# A minibinder against a Folsomia candida globin

The target was globin CTT-VIIB-5/CTT-VIIB-9-like isoform X1 from Folsomia candida.

Target sequence: MKLTPDERAALEGIWSEVAKDLQGNSVAVFLMFFAAYPDCQNKYKKFCSTPLEELPNNEIFRAHTVKAVSALDFAIANLDDTATISDALIDLGTLHGKRFGVTLNEFVAFIRILAELLATALPHLWTETAKSAWGKICWYIVEKVRRS

Starting binder: MGFPIVFDDVGVEAEVKNGKVSLMPMPPEEFKKLKEKFEKSGTEEAKELAKAFEELAKKAKSIEELQEAIEKLLQ

Backbone model:
């Protein structure tokens, strides 16, 4: 994965805003994800029947959301160490595939929903350079997860 | 306007704005919808560009190389 200096700056800038409330933003992106792809909620037995309006206060859901988004946070914090990120993402994809039945398609759908959140919540930071950086990261995740 | 491209067996949306290209992987069902919309509403010029982008995608060895090749084509 090769980000230009401008792409790296744009990515770190927009992600620093997300990280100011990682728990709250993690909940928000999962709610958007389940609203767009209701069938994906069925894969999470502990909260598959919980209505969307109740999920923000469900502690099992909240813990899952921040764990999932923290993998992206780790990747963004370690952009210079692609080997370490690659191993971590492969392990995450393997675990989610086996434990939760989450497919590559759902990972891709989730990353696209996150991009929609960034575009809507942070439009002044969602520049063409930021979009280019996000596309490269999404591709890197797809490449590593599908090879796991 | 998003162009449907297949790169390394993955459906990708190419968005072109102000000479910059972003490439975003898509789930297969969303990619199918993009292709259908593009076939129905795309201009002949856009469809010729899409063909050129697919040829570049066959040659590119990385997503970064594909992005650079598309940007050069559009200069």
């Amino acid at each position: 994965m090769k980000l230009t200096p401008d792409e790296r700056a744009a990515l770190e800038g927009i992600w620093s805003e997300v990280a100011k409330d990682l728990q709250g933003n993690s909940v928000a992106v999962f709610l958007m994800f389940f609203a767009a792809y209701p069938d994906c909620q069925n894969k999470y037995k502990k909260f598959c029947s919980t209505p969307l309006e109740e999920l923000p206060n469900n502690e099992i859901f909240r813990a899952h959301t921040v764990k999932a988004v923290s993998a992206l946070d780790f990747a963004i914090a370690n952009l210079d160490d692609t080997a370490t990120i690659s191993d971590a993402l492969i392990d995450l994809g393997t675990l989610h595939g086996k434990r939760f039945g989450v497919t590559l398609n759902e990972f891709v759908a989730f990353i696209r929903i996150l991009a929609e959140l960034l575009a809507t919540a942070l439009p002044h930071l969602w520049t063409e350079t930021a979009k280019s950086a996000w596309g490269k990261i999404c591709w890197y995740i797809v490449e590593k997860v599908r090879r796991s | 306007m998003g162009f449907p491209i297949v790169f390394d067996d993955v459906g990708v949306e190419a968005e072109v704005k102000n000479g910059k290209v972003s490439l975003m992987p898509m789930p297969p069902e969303e990619f199918k919808k993009l292709k259908e919309k593009f076939e129905k509403s795309g201009t002949e010029e856009a469809k010729e560009l899409a063909k050129a982008f697919e040829e570049l995608a066959k040659k590119a060895k990385s997503i970064e190389e594909l992005q650079e090749a598309i940007e050069k084509l559009l200069q």

All structures and binding outcomes here were predicted by computation, and none was measured.

## The strands and their neighbours

The first variant gave the binder phenylalanine in place of Glu13, glutamine for Lys17, alanine for Pro25 and aspartate for Met26. On the target, Glu13 and Met26 had reached Arg112, Lys17 had met Glu128, and Pro25 had rested on Cys138, Trp139 and Val142. The set was a heavy loser for predicted binding. No reliable pose emerged, perhaps partly because alanine covered less of that nonpolar patch.

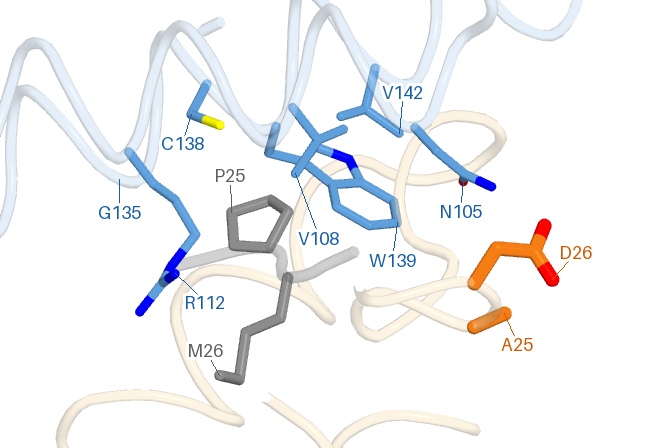
Alanine for Pro25 and aspartate for Met26, overlaid on the earlier pose near Arg112 and Trp139, with old side chains gray, new ones orange and target residues blue. Here and below, any dashes link polar atoms that lie close in one sampled model; the discussion ignores those that don't recur across predictions.

Histidine was next put in place of binder Gln67, which had hydrogen-bonded to target Ser132. Predicted binding got much worse, with no dependable placement. That bond may have mattered in the starting design.

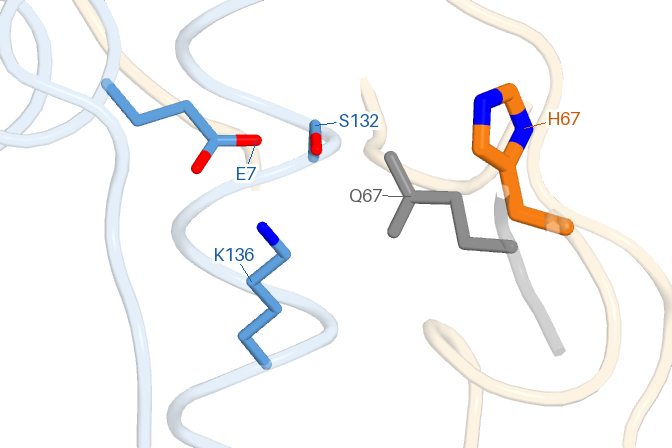
Histidine for Gln67, overlaid on the earlier pose near target Ser132 and Lys136.

Another variant had glutamate in place of binder Lys20, valine for Met26, lysine for Pro27 and aspartate for Glu30. The originals had touched, respectively, the target's Glu128, Arg112, Val108 with Ala109, and, faintly, Tyr37. With these included, the binder was predicted to fall far short of the running best. Its pose was uncertain; glutamate beside target Glu128 and lysine near target Arg112 could both have been repelled.

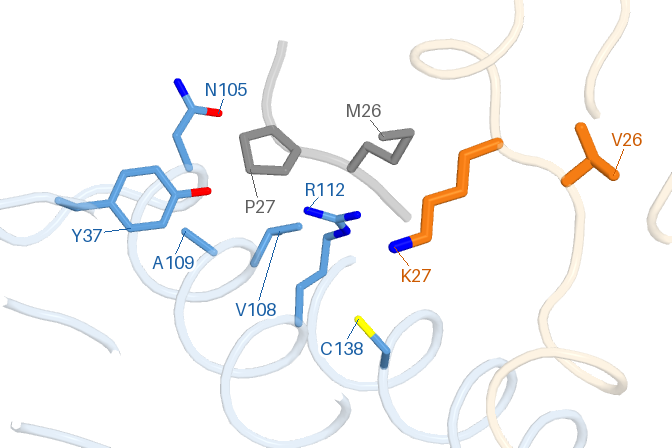
Valine for Met26 and lysine for Pro27, overlaid on the earlier pose near target Val108 and Arg112.

Leucine was tried in place of binder Ser22, which had lain against target Lys131. Modelled binding dropped steeply and no credible complex formed, suggesting little room for a bulky, nonpolar side chain.

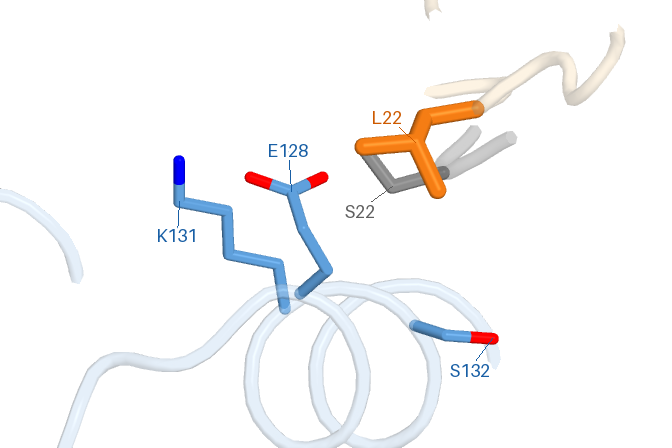
Leucine for Ser22, with target Glu128, Lys131 and Ser132.

Glutamine in place of binder Asp8 came with tryptophan for Pro27, valine for Pro28 and glutamine for Glu64. Asp8 had touched the target's Trp139 and paired with its Arg146 and Arg147. The prolines had covered its Val108, Ala109 and Asn105, while Glu64 had met its Lys136 and Lys2 backbone. The combination lost badly in the prediction. No firm pose remained, and the missing salt bridges were one plausible cause.

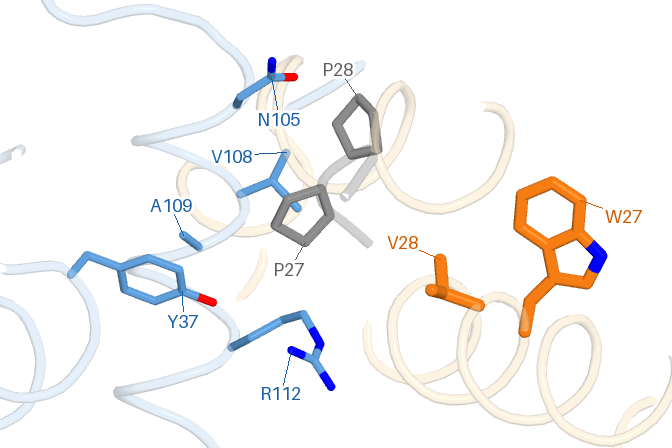
Tryptophan for Pro27 and valine for Pro28, overlaid on the earlier pose near target Asn105 and Val108.

The binder then received valine in place of Phe7, isoleucine for Leu23, aspartate for Ile63 and leucine for Glu64. Phe7 and Ile63 had flanked the target's Trp139, Leu23 had grazed its Gly135 and Lys136, and Glu64 had met its Lys2 and Lys136. Computed binding became far worse, without a trustworthy pose. Smaller or charged neighbours probably suited the tryptophan ring poorly.

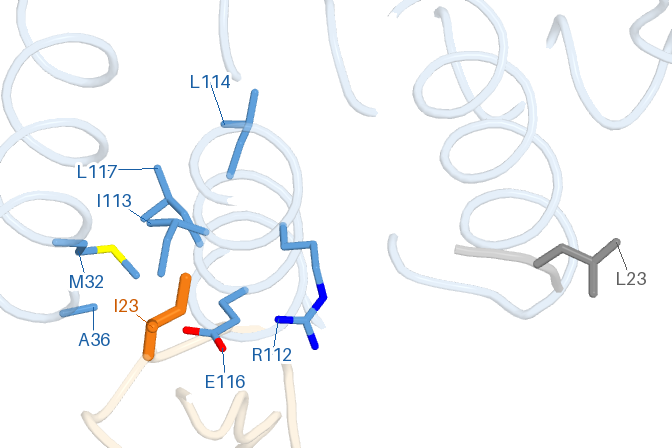
Isoleucine for Leu23, overlaid on the earlier pose near target Arg112 and Ile113.

## The start of the first helix

Lysine went in place of binder Pro28, which had leaned on target Asn105. With it, the binder was predicted to outbind the running best, and the mutation was carried forward. Lys28 kept that contact and added a backbone hydrogen bond, plausibly because lysine has the amide hydrogen that proline lacks. Binder Met24 also gained the target's Trp126 and Lys131, and binder Pro27 its Arg112.

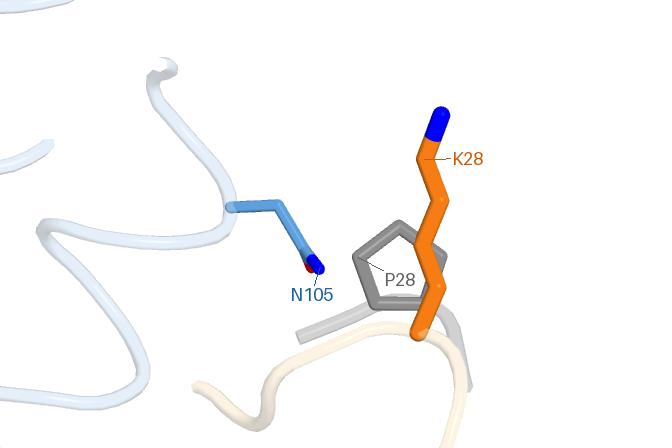
Lysine for Pro28, with target Asn105.

## The strands and the third helix

The next variant tried leucine in place of binder Val10, serine for Glu15, isoleucine for Lys20 and histidine for Gln67. On the target, Val10 had touched Trp139, Glu15 had paired with Lys131 close to the like-charged Glu128, Lys20 had met Glu7 and Glu128, and Gln67 had bonded to Ser132. Modelled binding rose, and this became the running best.

Leu10 now also reached the target's Arg146, Ile20 lay on its Glu128 and Thr129, His67 met its Lys136, and Ser15 made no lasting contact. The backbones of binder Val21 and Leu23 gained hydrogen bonds to target Ser132 and Trp139, although binder Glu64 lost its bond to target Lys2. Relieved repulsion and a better-seated strand may have helped, but no single mutation could be credited. Histidine had fared badly alone, so its effect apparently depended on context.

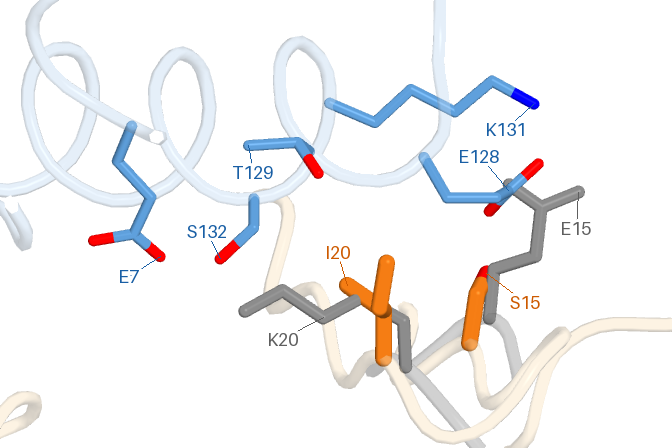
Isoleucine for Lys20 and serine for Glu15, with target Glu7, Glu128 and Lys131.

Leucine in place of binder Met24 was combined with isoleucine for Glu30, serine for Ile63 and aspartate for Glu64. On the target, Met24 had contacted Trp126, Lys131 and Trp134, Glu30 had hydrogen-bonded to Tyr37, Ile63 had covered Trp139, and Glu64 had brushed Met1. This was a heavy predicted loser, lacking a settled pose. Reduced packing against the tryptophans may have contributed.

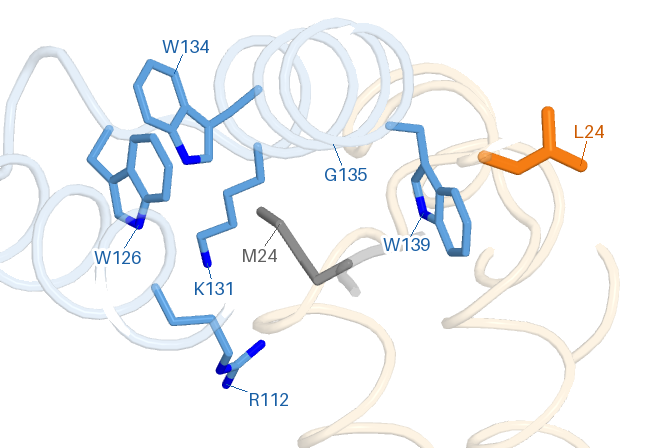
Leucine for Met24, overlaid on the earlier pose near target Trp126 and Trp134.

Next came tryptophan in place of both binder Leu10 and Ile63, tyrosine for Met26 and methionine for Pro27. The first pair had bordered target Trp139, and the second target Arg112. Predicted binding worsened sharply. No convincing complex was found, possibly because the large rings crowded the interface.

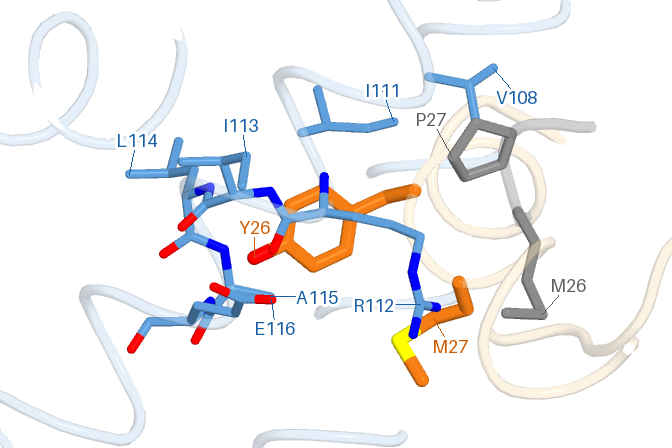
Methionine for Pro27 and tyrosine for Met26, overlaid on the earlier pose near target Val108 and Arg112.

Tyrosine in place of binder Ile20 accompanied isoleucine for Met24, methionine for Glu30 and valine for Glu64. These positions had met, respectively, the target's Glu128 with Thr129, its Trp126 and Trp134 patch, its Tyr37 and, barely, its Met1. So changed, the binder was expected to trail the running best by far. It had no clear pose; branched isoleucine may have fitted worse than flexible methionine.

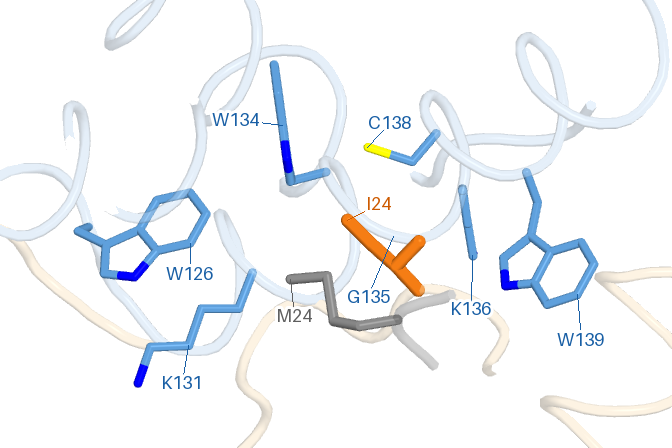
Isoleucine for Met24, overlaid on the earlier pose near target Trp126 and Trp134.

## The margins of the interface

Methionine was tried in place of binder Leu34, which had no regular target contact. Modelled binding held steady, and leucine stayed. Methionine likewise made no lasting contact, which probably explained the indifference.

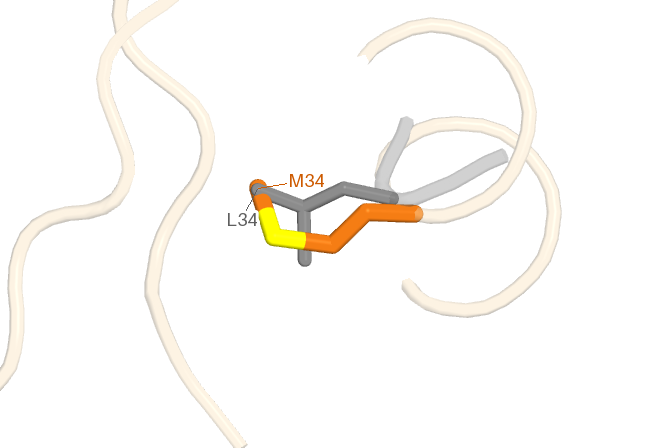
Methionine for Leu34, with no target residue near enough to draw.

Isoleucine was put in place of binder Lys17, a neighbour of target Glu128. The mutation was neutral for predicted binding and was not kept. Isoleucine made the same contact, suggesting that the positive charge added little.

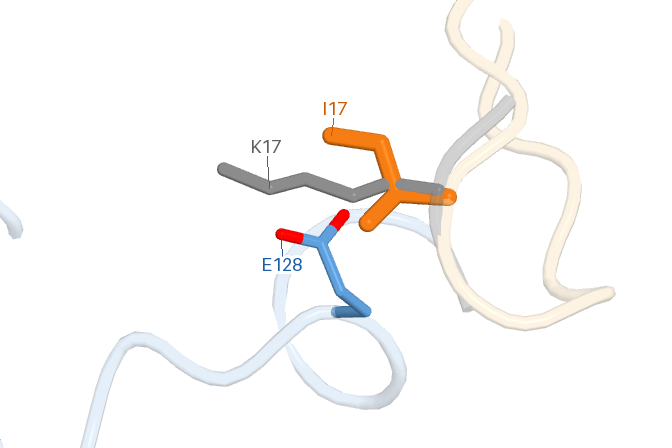
Isoleucine for Lys17, with target Glu128.

## The surface around target Trp139

The binder next took leucine in place of Val21, phenylalanine for Leu23, valine for Pro25 and aspartate for Glu30. On the target, the first two had bonded through their backbones to Ser132 and Trp139, Pro25 had sat on Cys138, Trp139 and Val142, and Glu30 had bonded to Tyr37. Computed binding deteriorated greatly, leaving no secure pose. Extra bulk might have unseated the strand.

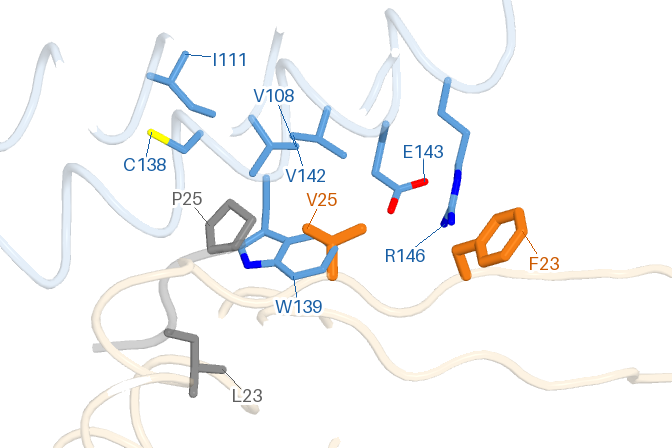
Valine for Pro25 and phenylalanine for Leu23, overlaid on the earlier pose near target Trp139 and Val142.

Asparagine in place of binder Leu10 came with lysine for Glu13, arginine for Lys17 and threonine for Pro25. Leu10 and Pro25 had adjoined the target's Trp139, Glu13 had paired with its Arg112, and Lys17 had touched its Glu128. This binder was predicted to underperform the running best severely. It could not be placed reliably, perhaps because polar groups faced nonpolar surface and a salt bridge had become a repulsion.

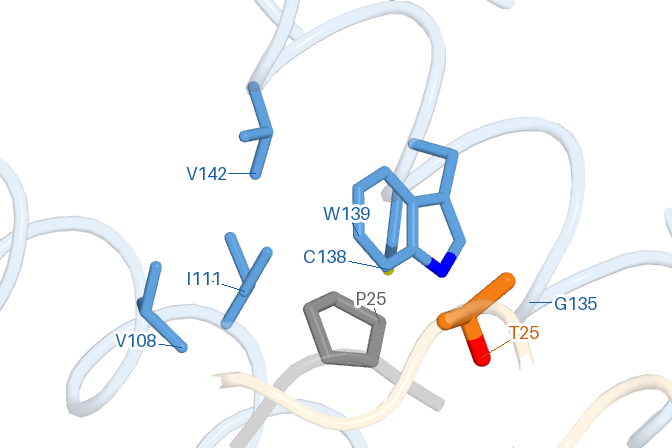
Threonine for Pro25, overlaid on the earlier pose near target Cys138, Trp139 and Val142.

Arginine was tried in place of binder Asp8, with glutamate for Lys17, leucine for Lys28 and tyrosine for Glu64. Asp8 had paired with the target's Arg146 near its Glu143; the others had met its Glu128, Asn105 and, marginally, Met1. Modelled binding plunged, and the pose was unresolved. Either charge reversal could have set like charges together.

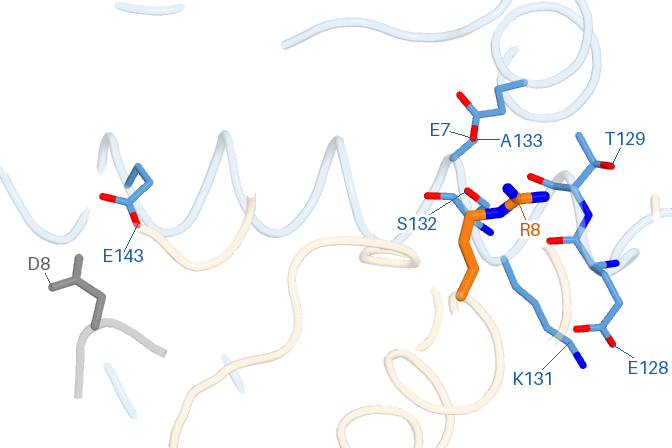
Arginine for Asp8, overlaid on the earlier pose with target Glu128 and Glu143.

Tryptophan in place of binder Met24 joined tyrosine for both Glu30 and His67, and methionine for Glu64. Met24 had lain by the target's Trp126 and Trp134, Glu30 by its Tyr37, His67 by its Lys136, and Glu64 loosely by its Met1. The set was a major predicted loser. No assured pose appeared, and overcrowding was a possible reason.

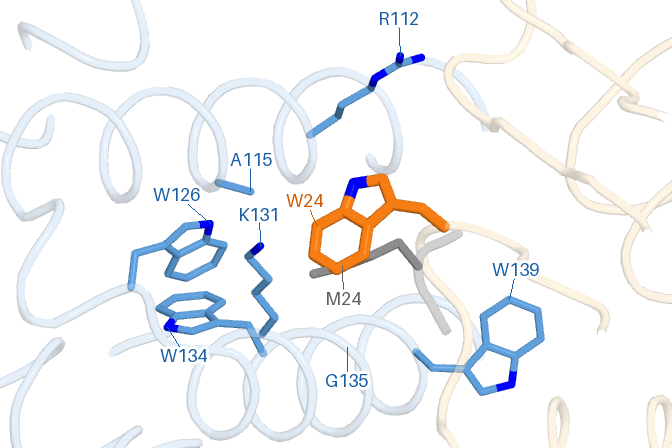
Tryptophan for Met24, with target Trp126, Lys131 and Trp134.

Leucine in place of binder Ile5 came with valine for Leu10, serine for Lys17 and arginine for Lys37. Only Leu10, on target Trp139 and Arg146, and Lys17, on target Glu128, had made steady contacts. Predicted binding stayed about level, and the running best stood. Val10 still touched the target's Trp139 and Ser17 its Glu128, suggesting that both positions tolerated smaller side chains.

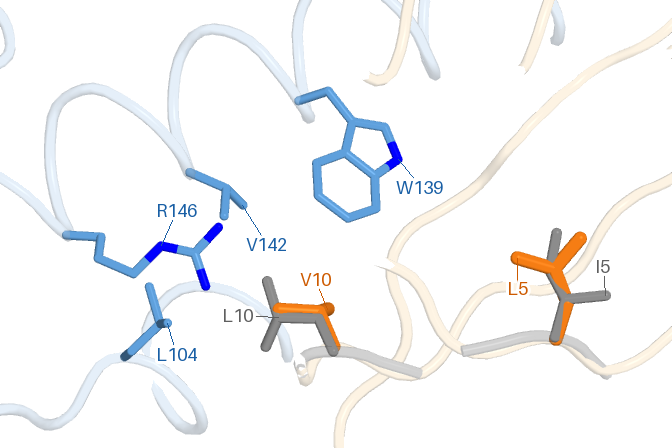
Valine for Leu10 and leucine for Ile5, with target Trp139 and Arg146.

Glycine went in place of binder Pro25, which had nestled against target Cys138, Trp139 and Val142. With it, the binder was expected to fall far behind the running best. No well-defined pose survived, probably because glycine supplied neither the ring's packing surface nor its rigidity.

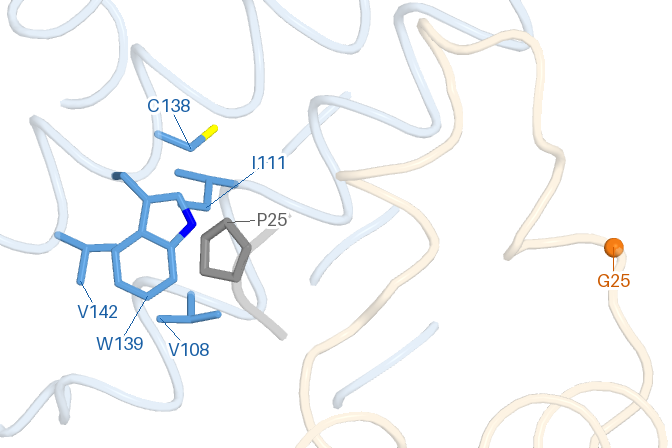
Glycine for Pro25, overlaid on the earlier pose near target Cys138, Trp139 and Val142.

## The whole interface

The best design carried Leu10, Ser15, Ile20, Lys28 and His67. Its interface was modelled with confidence, and its predicted binding far exceeded the starting binder's.

Final binder: MGFPIVFDDLGVEASVKNGIVSLMPMPKEEFKKLKEKFEKSGTEEAKELAKAFEELAKKAKSIEELHEAIEKLLQ

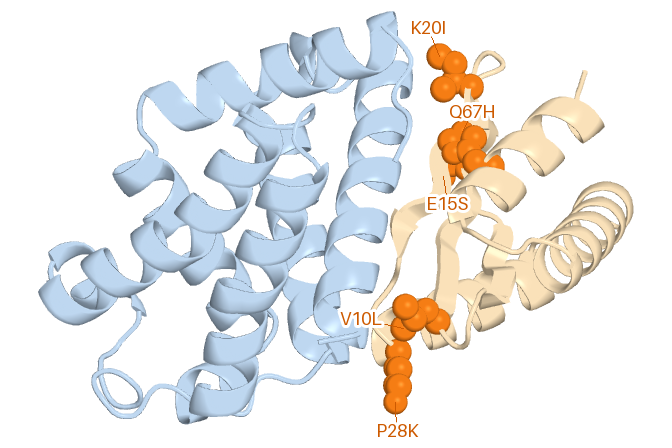
The final complex, with target pale blue, binder pale orange and mutated side chains as orange spheres.

The predictions favored nonpolar cover for target Trp139, supplied by binder Phe7, Val12, Pro25, Ile63 and leucine or valine at position 10. Along the binder's third strand they favored proline at 25, small serine at 22, flexible methionine at 24, and backbone hydrogen bonds from 21 and 23. Binder position 28 did better with lysine, whose backbone could bond to target Asn105.

Around this core, the favored design set binder Asp8 and Glu13 against target Arg146 and Arg112, and binder Glu30 against target Tyr37, although these were changed only in combinations. Binder Ser15, Ile20 and His67 were favored only as part of a set, while positions 17 and 34 appeared tolerant. The predictions argued against replacing binder Pro25 or enlarging Ser22 and, less directly, against reversing paired charges, crowding the interface with large rings, or placing polar side chains against target Trp139.